Student: The target is a DUF4160 domain-containing protein from Pseudomonadota: MPTLATFSTFVIRMYFEDHNPPHVHVVGPEFAAKVVIADGRVIRGALPARAEREAADWIAANRALLMAKWAEFQ
The starting antibody Fv is: VH: QVQLKESGPGLVAPSQSLSITCTVSGFSVTSIIASWIRQPPGKGLEWLGVITKVSTAYYNSAFLSRLSISKDNSKSQVFLKMNSLQTDDTAIYYCVRRLGGSSVVWGAGTTVTVSS VL: DVLMTQTPLSLPVSLGDQASISCRSSQSLGDPLEPGFLEWYLQKPGQSPQLLIYKASNRASGVPDRFSGSGSGTDFTLKINRVEAEDLGLYYCFQNYDYTHTFGGGTKLEIK

Modelled complex:
Amino acid sequence: MPTLATFSTFVIRMYFEDHNPPHVHVVGPEFAAKVVIADGRVIRGALPARAEREAADWIAANRALLMAKWAEFQ
Amino acid sequence: QVQLKESGPGLVAPSQSLSITCTVSGFSVTSIIASWIRQPPGKGLEWLGVITKVSTAYYNSAFLSRLSISKDNSKSQVFLKMNSLQTDDTAIYYCVRRLGGSSVVWGAGTTVTVSS
Amino acid sequence: DVLMTQTPLSLPVSLGDQASISCRSSQSLGDPLEPGFLEWYLQKPGQSPQLLIYKASNRASGVPDRFSGSGSGTDFTLKINRVEAEDLGLYYCFQNYDYTHTFGGGTKLEIK
């Protein structure tokens, strides 16, 4: 299972052959969300405010890498 | 509609290498992505590996040491090479392409027999 | 690699019966938002396999609604509500969750 980053309360994953738009899954013990790589918005599910900020900051800092990884997994 | 056609040697001697070409054709094919799957006679399907849009390949761990997948986008071709063939490598070899999450296209397969 | 255990190996039925095939994975194939990156294929005699179900429960285009997939995590089921002669053949589950993909061992659906 492709875990791209591990945080104290969640992981960021990207699945093989997933549907557009390019996104990652942010998965914690009691929450999960699909987060768009391009702008960090949540398109499905929900995140606690702290997890949302941490995930969005990391996604923004790694956007080019994540887009390259998305292309690889298609 | 996308079509895939495998072309291989038919008969290969033990300890030799197998090379199979998958030619992809269709309405709009801009970058080649394909998986390789085989089926030994009377047995189940076995996933061998995949080459991605960006030419990264992933392999079944049991084949990692002797399997190579590559492609040529300009010719719309994907290649399978397998070294050190043995008789239990006798199988029908398929190339397979996913067209989004809801559609998968299989080639008709090419039979490879490994025999003295 | 993810181990996929498929049962039964052989499933004899009469036409019109309901058939049920089980697939179990050695690790979860999804998350709370996606029940599983799990597919079902049918290989009719003399043919290449064809996709029936993708992402555990979605029917592929042209697949009759008597086919349904269910399950999540590590346990998945394919059901055929009223088996027809054209449904006979080999059924495989397949995971495309991990970097390396894996088929189940197969189930032969055949007439009693």
């Amino acid at each position: 299972m492709p875990t791209l980053a591990t945080f104290s309360t969640f992981v960021i994953r990207m699945y093989f052959e997933d549907h557009n738009p390019p996104h990652v899954h942010v998965v914690g013990p009691e929450f999960a969300a699909k987060v768009v790589i391009a702008d960090g918005r949540v398109i499905r599910g929900a995140l606690p405010a702290r997890a949302e900020r941490e995930a969005a900051d990391w996604i923004a800092a790694n956007r080019a890498l994540l887009m390259a990884k998305w292309a690889e997994f298609q | 509609q996308v079509q895939l056609k495998e072309s291989g040697p038919g008969l290969v001697a033990p300890s030799q290498s197998l090379s199979i070409t998958c030619t992809v054709s269709g309405f709009s094919v801009t970058s080649i992505i394909a998986s390789w799957i085989r089926q030994p006679p009377g047995k189940g399907l076995e996933w061998l590996g995949v080459i991605t849009k960006v030419s990264t390949a992933y392999y079944n761990s049991a084949f990692l040491s002797r399997l190579s997948i590559s492609k040529d986008n300009s010719k719309s071709q994907v290649f399978l090479k397998m070294n050190s063939l043995q008789t239990d490598d006798t199988a029908i070899y398929y190339c397979v392409r996913r067209l989004g999450g809801s559609s998968v296209v299989w080639g008709a397969g090419t039979t490879v027999t490994v025999s003295s | 690699d993810v181990l996929m255990t498929q049962t039964p190996l052989s499933l004899p039925v009469s036409l019109g019966d309901q058939a049920s095939i089980s697939c179990r994975s050695s690790q979860s194939l999804g998350d709370p938002l996606e029940p599983g990156f799990l597919e079902w294929y049918l290989q009719k005699p003399g043919q290449s396999p064809q996709l029936l179900i993708y992402k555990a429960s979605n029917r592929a285009s042209g697949v009759p609604d008597r086919f349904s997939g269910s399950g999540s995590g590590t346990d998945f089921t394919l059901k055929i509500n009223r088996v027809e002669a054209e449904d006979l053949g080999l059924y495989y589950c397949f995971q495309n969750y991990d970097y390396t993909h894996t088929f189940g061992g197969g189930t032969k659906l055949e007439i009693k």
Where do they meet?

Tutor: The antibody surrounds the target's Tyr15 to Asp18 loop, also reaching its N-terminus, nearby strands and the helix bearing Glu72. H: and L: mark the heavy and light chains, each numbered sequentially; unprefixed residues are the target's. All structures and binding effects here come from computation, not experiment.

Student: L:Asp31 hydrogen-bonds to Tyr15 and His25, and L:Phe37 rests against Tyr15 and Asp18. L:Asp31 to Gly with L:Phe37 to Ser would impair recognition. True?

Tutor: True, predicted recognition suffers greatly, and no reliable pose emerges. Shrinking both residues probably strips Tyr15 of polar and aromatic partners.

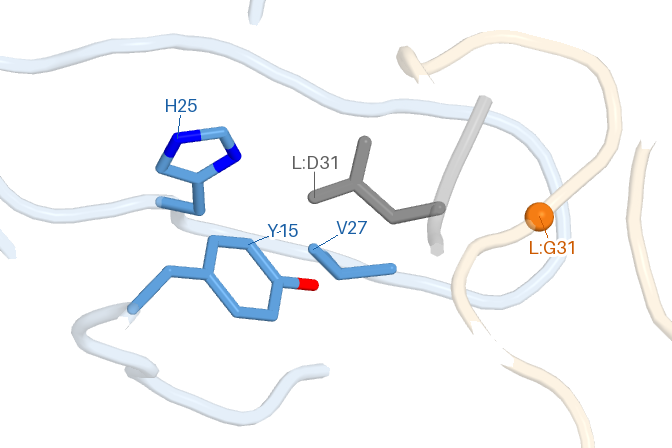
L:Asp31 to Gly, overlaid on the earlier pose near Tyr15, His25 and Val27, with old side chains gray, new ones orange and target residues blue. Each close-up shows one of several predicted models, with close polar atoms joined by dashes; the text goes by what most predictions agree on, which may be fewer bonds.

Student: H:Tyr58 contacts Phe16 and hydrogen-bonds to Glu72. Tighter or looser binding after H:Tyr58 to Lys with L:Asp31 to Ser?

Tutor: Looser, by prediction, with the pose uncertain. Lysine lacks a ring for Phe16, and serine may be too short for aspartate's bonds.

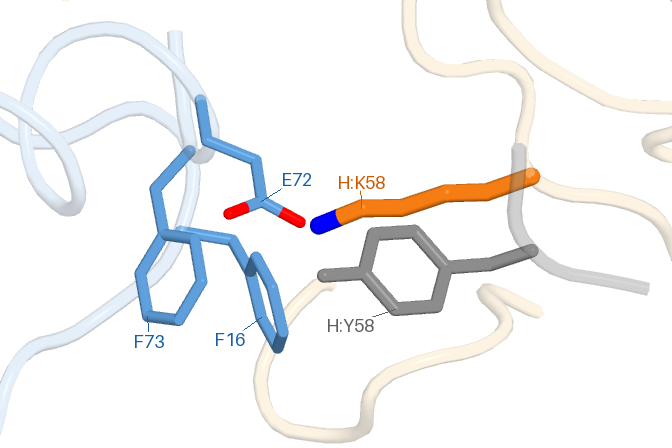
H:Tyr58 to Lys beside Phe16, Glu72 and Phe73.

Student: L:Gly30 grazes Tyr15, while L:Tyr99 leans on Pro2 and Phe73. Is L:Gly30 to Arg with L:Tyr99 to His beneficial, detrimental or neutral?

Tutor: Computed as detrimental. Without a dependable pose the cause is unclear, though arginine might crowd the CDR-L1 loop.

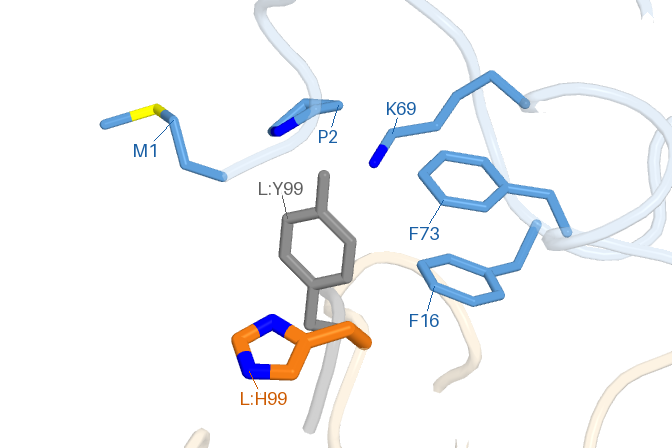
L:Tyr99 to His near Pro2, Lys69 and Phe73.

Student: H:Thr52 sits against Glu72. H:Thr52 to Glu with L:Tyr99 to Lys would impair recognition. True?

Tutor: True in the model. L:Lys99 contacts Phe16, but H:Glu52 lands near Glu17, where like charges probably repel.

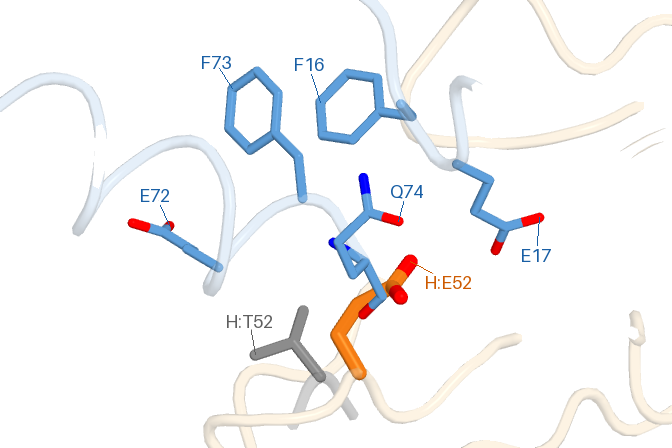
H:Thr52 to Glu near Phe16, Glu17 and Glu72.

Student: H:Lys53 brushes Ala71 and Gln74; L:Glu34 forms a salt bridge with Lys34 but lies near Asp18. Tighter or looser after H:Lys53 to Asn with L:Glu34 to Trp?

Tutor: Much looser, as predicted, with no trustworthy pose. Losing the salt bridge and adding bulk may outweigh any relief from Asp18's charge.

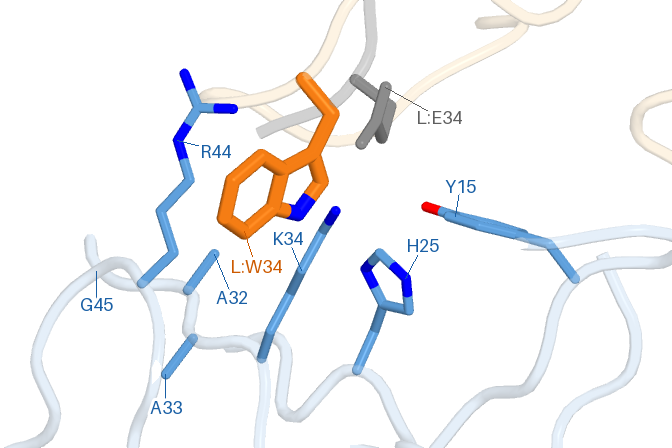
L:Glu34 to Trp near His25, Lys34 and Arg44.

Student: L:Tyr97 lies against Met1 and Tyr15. Which label fits L:Tyr97 to Asp with L:Asp31 to Gly?

Tutor: Detrimental, the prediction says, and the pose is unresolved. Again, two of Tyr15's partners disappear together, a plausible cause.

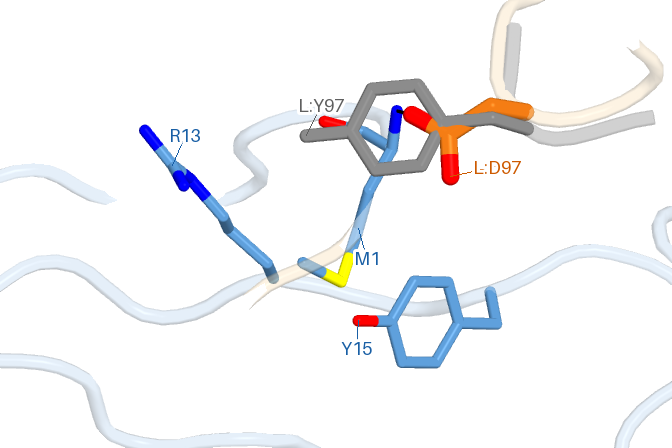
L:Tyr97 to Asp beside Met1, Arg13 and Tyr15.

Student: L:Asn96 skims Phe16 and Glu17; L:Asp98 hydrogen-bonds to Met1's backbone. L:Asn96 to Ala with L:Asp98 to Gly would impair recognition. True?

Tutor: Not true; predicted recognition stays about steady. Both replacements just graze Phe16, and H:Ile33 gains contact with Gln74. The Met1 bond seems dispensable here. The starting design remains the current lead.

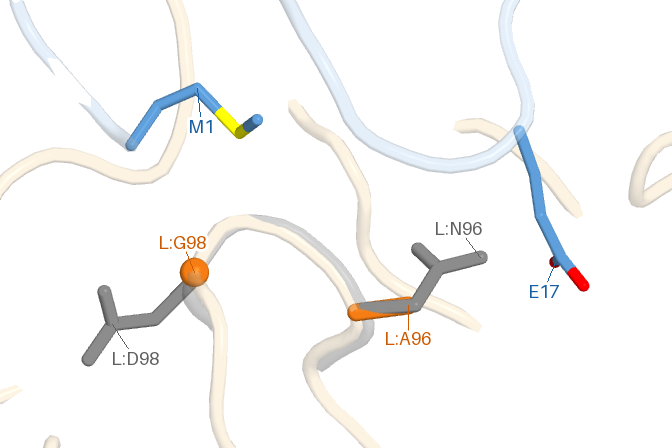
L:Asn96 to Ala and L:Asp98 to Gly, with Met1 and Glu17.

Student: L:Leu33 nestles against Ala32, Ala33, Lys34 and Arg44. Tighter or looser after L:Leu33 to Gln with L:Asp98 to Phe?

Tutor: Far looser in the model, which cannot settle on a pose. Glutamine may suit that nonpolar contact poorly, or phenylalanine may crowd the N-terminus.

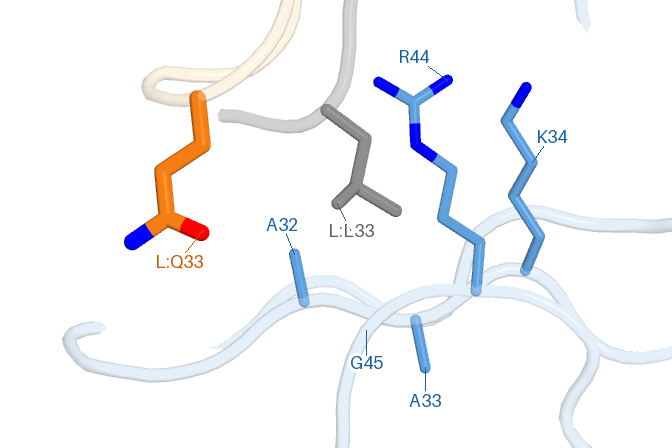
L:Leu33 to Gln, overlaid on the earlier pose near Ala32, Lys34 and Arg44.

Student: Which label fits H:Thr52 to Trp, beside Glu72, with L:Tyr97 to Lys, beside Met1 and Tyr15?

Tutor: Predicted detrimental, with no firm pose. Tryptophan may be too large, while lysine removes a ring and could bring positive charge toward Arg13.

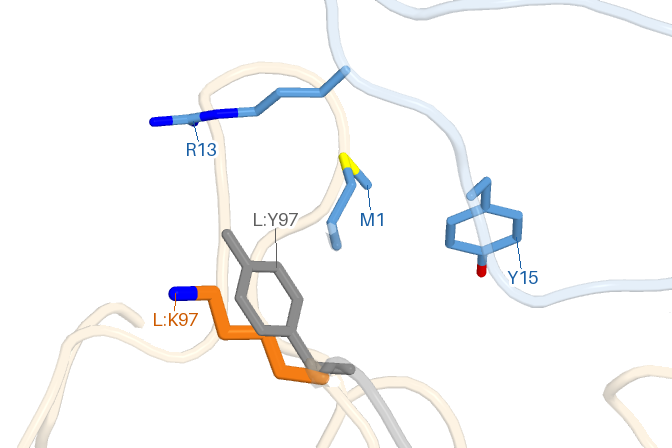
L:Tyr97 to Lys near Met1, Arg13 and Tyr15.

Student: H:Val54 touches Ala71 and Glu72. H:Val54 to Lys with L:Asp31 to Tyr would impair recognition. True?

Tutor: True, as computed, and placement is uncertain. Every replacement of L:Asp31 accompanies a setback, suggesting its bonds to Tyr15 and His25 matter, though none is tested alone.

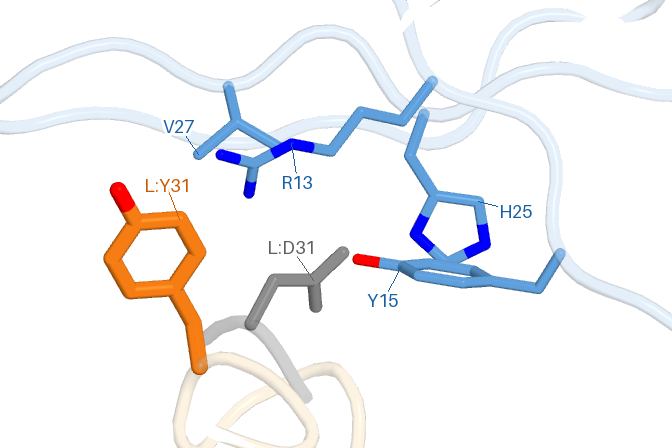
L:Asp31 to Tyr, overlaid on the earlier pose near Tyr15, His25 and Val27.

Student: Tighter or looser after H:Tyr58 to Phe, beside Phe16 and Glu72, with L:Phe37 to Asp, beside Tyr15 and Asp18?

Tutor: Predicted to be much looser, without a credible pose. H:Phe58 lacks the hydroxyl that likely bonds to Glu72, and L:Asp37 trades a ring for a charge that Asp18 could repel.

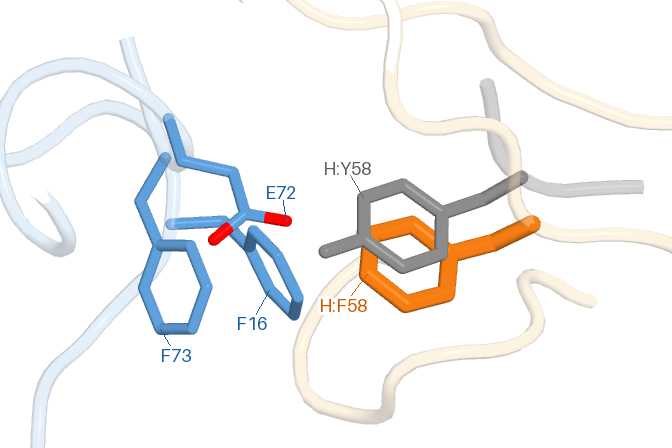
H:Tyr58 to Phe beside Phe16, Glu72 and Phe73.

Student: L:Pro32 rests on Ala32, and L:Gly30 hardly reaches Tyr15. Which label fits L:Gly30 to Leu with L:Pro32 to Tyr?

Tutor: Strongly detrimental in the prediction, with no reliable pose. Glycine and proline may shape the loop that presents L:Asp31.

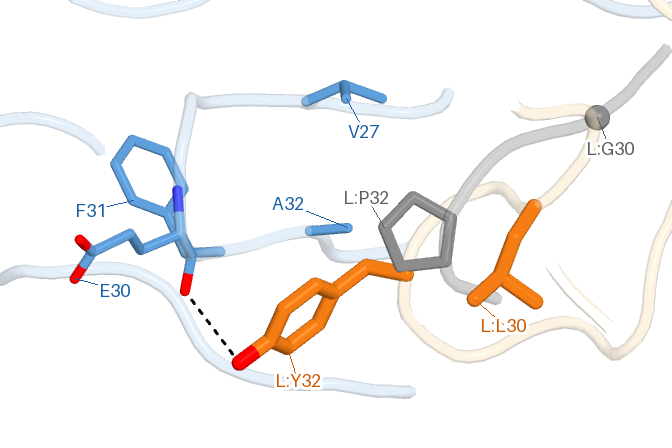
L:Gly30 to Leu and L:Pro32 to Tyr near Val27, Phe31 and Ala32.

Student: L:Tyr97 covers Met1 and Tyr15; L:Tyr99 covers Pro2 and Phe73. L:Tyr97 to Phe with L:Tyr99 to Gly would impair recognition. True?

Tutor: Not true; predicted recognition improves, and this variant becomes the current lead. L:Phe97 contacts Pro2 and Tyr15 and forms a backbone-to-backbone hydrogen bond with Phe16, while L:Gly99 only brushes Phe16 and Phe73. H:Ile33 and H:Lys53 also engage Gln74. Keeping one ring while shedding bulk may let the target settle closer.

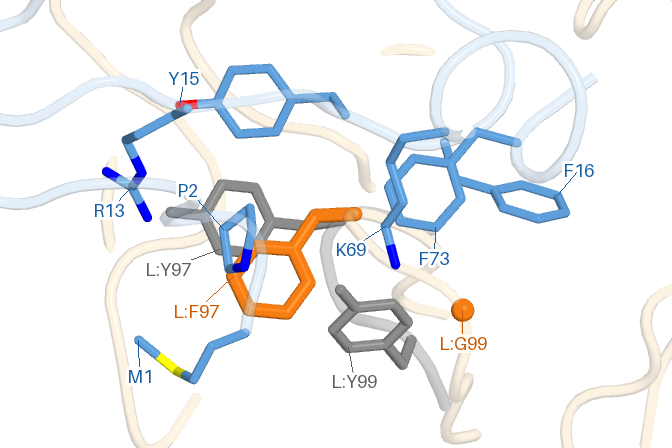
L:Tyr97 to Phe and L:Tyr99 to Gly near Pro2, Tyr15, Phe16 and Phe73.

Student: L:Lys55 forms a salt bridge with Asp18, and L:Gly99 touches little. Tighter or looser after L:Lys55 to Glu with L:Gly99 to Glu?

Tutor: Tighter, by prediction, so both edits join the current lead. L:Glu55 hydrogen-bonds to His19. L:Glu99 pairs with Lys69, bonds to Met1's backbone and lies against Phe73. These gains apparently outweigh the lost bridge, and Lys69's charge may help explain why the earlier L:Lys99 variant fares poorly.

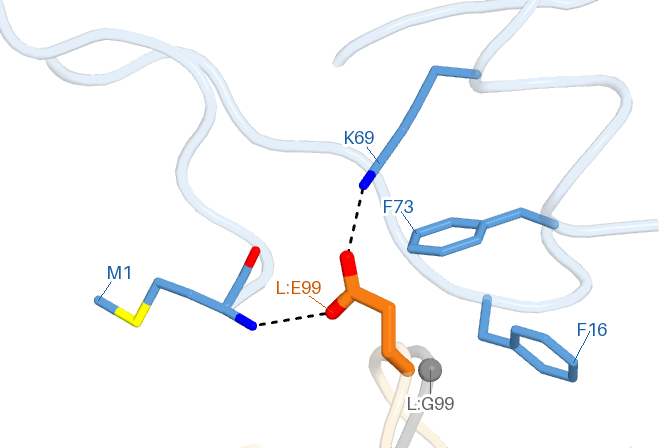
L:Gly99 to Glu near Met1, Lys69 and Phe73.

Student: L:Leu33 contacts Ala32 through Lys34 and Arg44; L:Phe37 contacts Tyr15 and Asp18. Which label fits L:Leu33 to Trp with L:Phe37 to Trp?

Tutor: Beneficial in the model; both enter the current lead. L:Trp33 lies on Phe31 and Ala32. L:Trp37 keeps its predecessor's contacts and hydrogen-bonds to Phe16's backbone, presumably through its ring NH. The loop loses some small contacts, but L:Glu34 no longer sits near Asp18. Broader rings and reduced repulsion may both help.

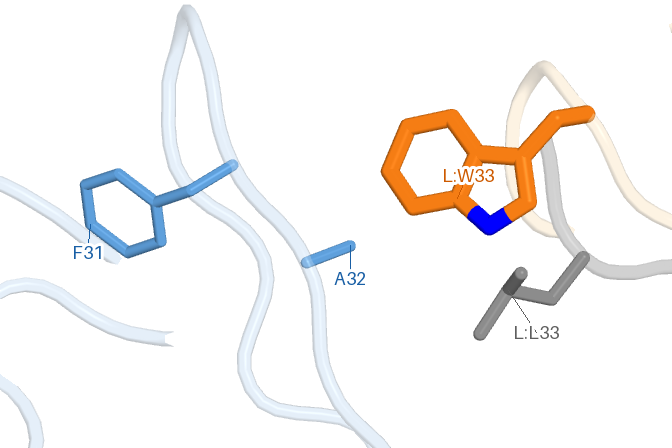
L:Leu33 to Trp beside Phe31 and Ala32, with the old binder overlaid on the new pose.

Student: H:Tyr58 now contacts Phe16 and Phe73 and bonds to Glu72's backbone; H:Gly100 grazes Glu17. H:Tyr58 to Ile with H:Gly100 to Met would impair recognition. True?

Tutor: True; predicted recognition drops sharply, leaving no dependable pose. Isoleucine offers neither ring nor hydroxyl, and methionine may crowd Glu17. The current lead stands.

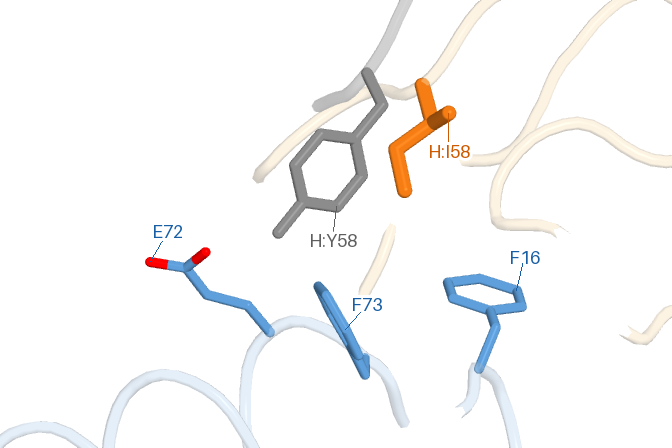
H:Tyr58 to Ile beside Phe16, Glu72 and Phe73.

Student: Which design is best overall?

Tutor: The one carrying L:Trp33, L:Trp37, L:Glu55, L:Phe97 and L:Glu99, with its heavy chain unchanged. It has a confidently modelled interface and is predicted to bind far better than the start: VH: QVQLKESGPGLVAPSQSLSITCTVSGFSVTSIIASWIRQPPGKGLEWLGVITKVSTAYYNSAFLSRLSISKDNSKSQVFLKMNSLQTDDTAIYYCVRRLGGSSVVWGAGTTVTVSS VL: DVLMTQTPLSLPVSLGDQASISCRSSQSLGDPWEPGWLEWYLQKPGQSPQLLIYEASNRASGVPDRFSGSGSGTDFTLKINRVEAEDLGLYYCFQNFDETHTFGGGTKLEIK

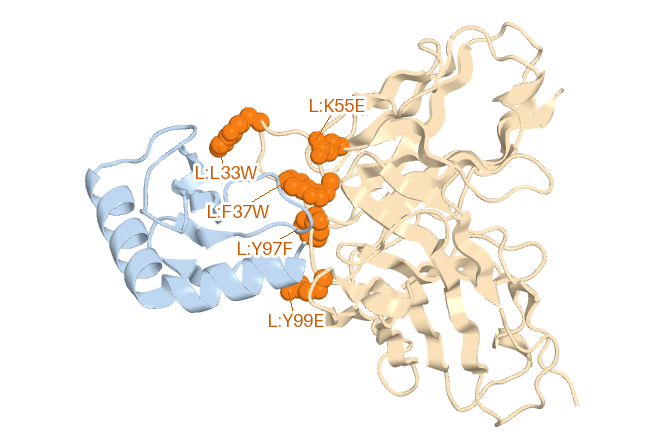
The final complex, with the target pale blue, the binder pale orange and side chains differing from the start as orange spheres.

Student: What does this target want from a binder?

Tutor: The predictions favor aromatic rings around Tyr15 and Phe16, from L:Trp37, L:Phe97 and H:Tyr58, reinforced by hydrogen bonds to the target's backbone. They also favor a large nonpolar side chain at L:33, against Phe31 and Ala32.

Around that core, they favor matched polar partners: L:Asp31 for Tyr15 and His25, L:Glu55 for His19, L:Glu99 for Lys69, H:Arg98 for Glu17, and L:Glu34, which finally pairs with Arg44.

They disfavor replacing the core rings with small or charged residues, putting acids at H:52 or L:37 near Glu17 and Asp18, and enlarging L:Gly30 or L:Pro32. Because every variant carries two edits, each single-position preference remains an inference.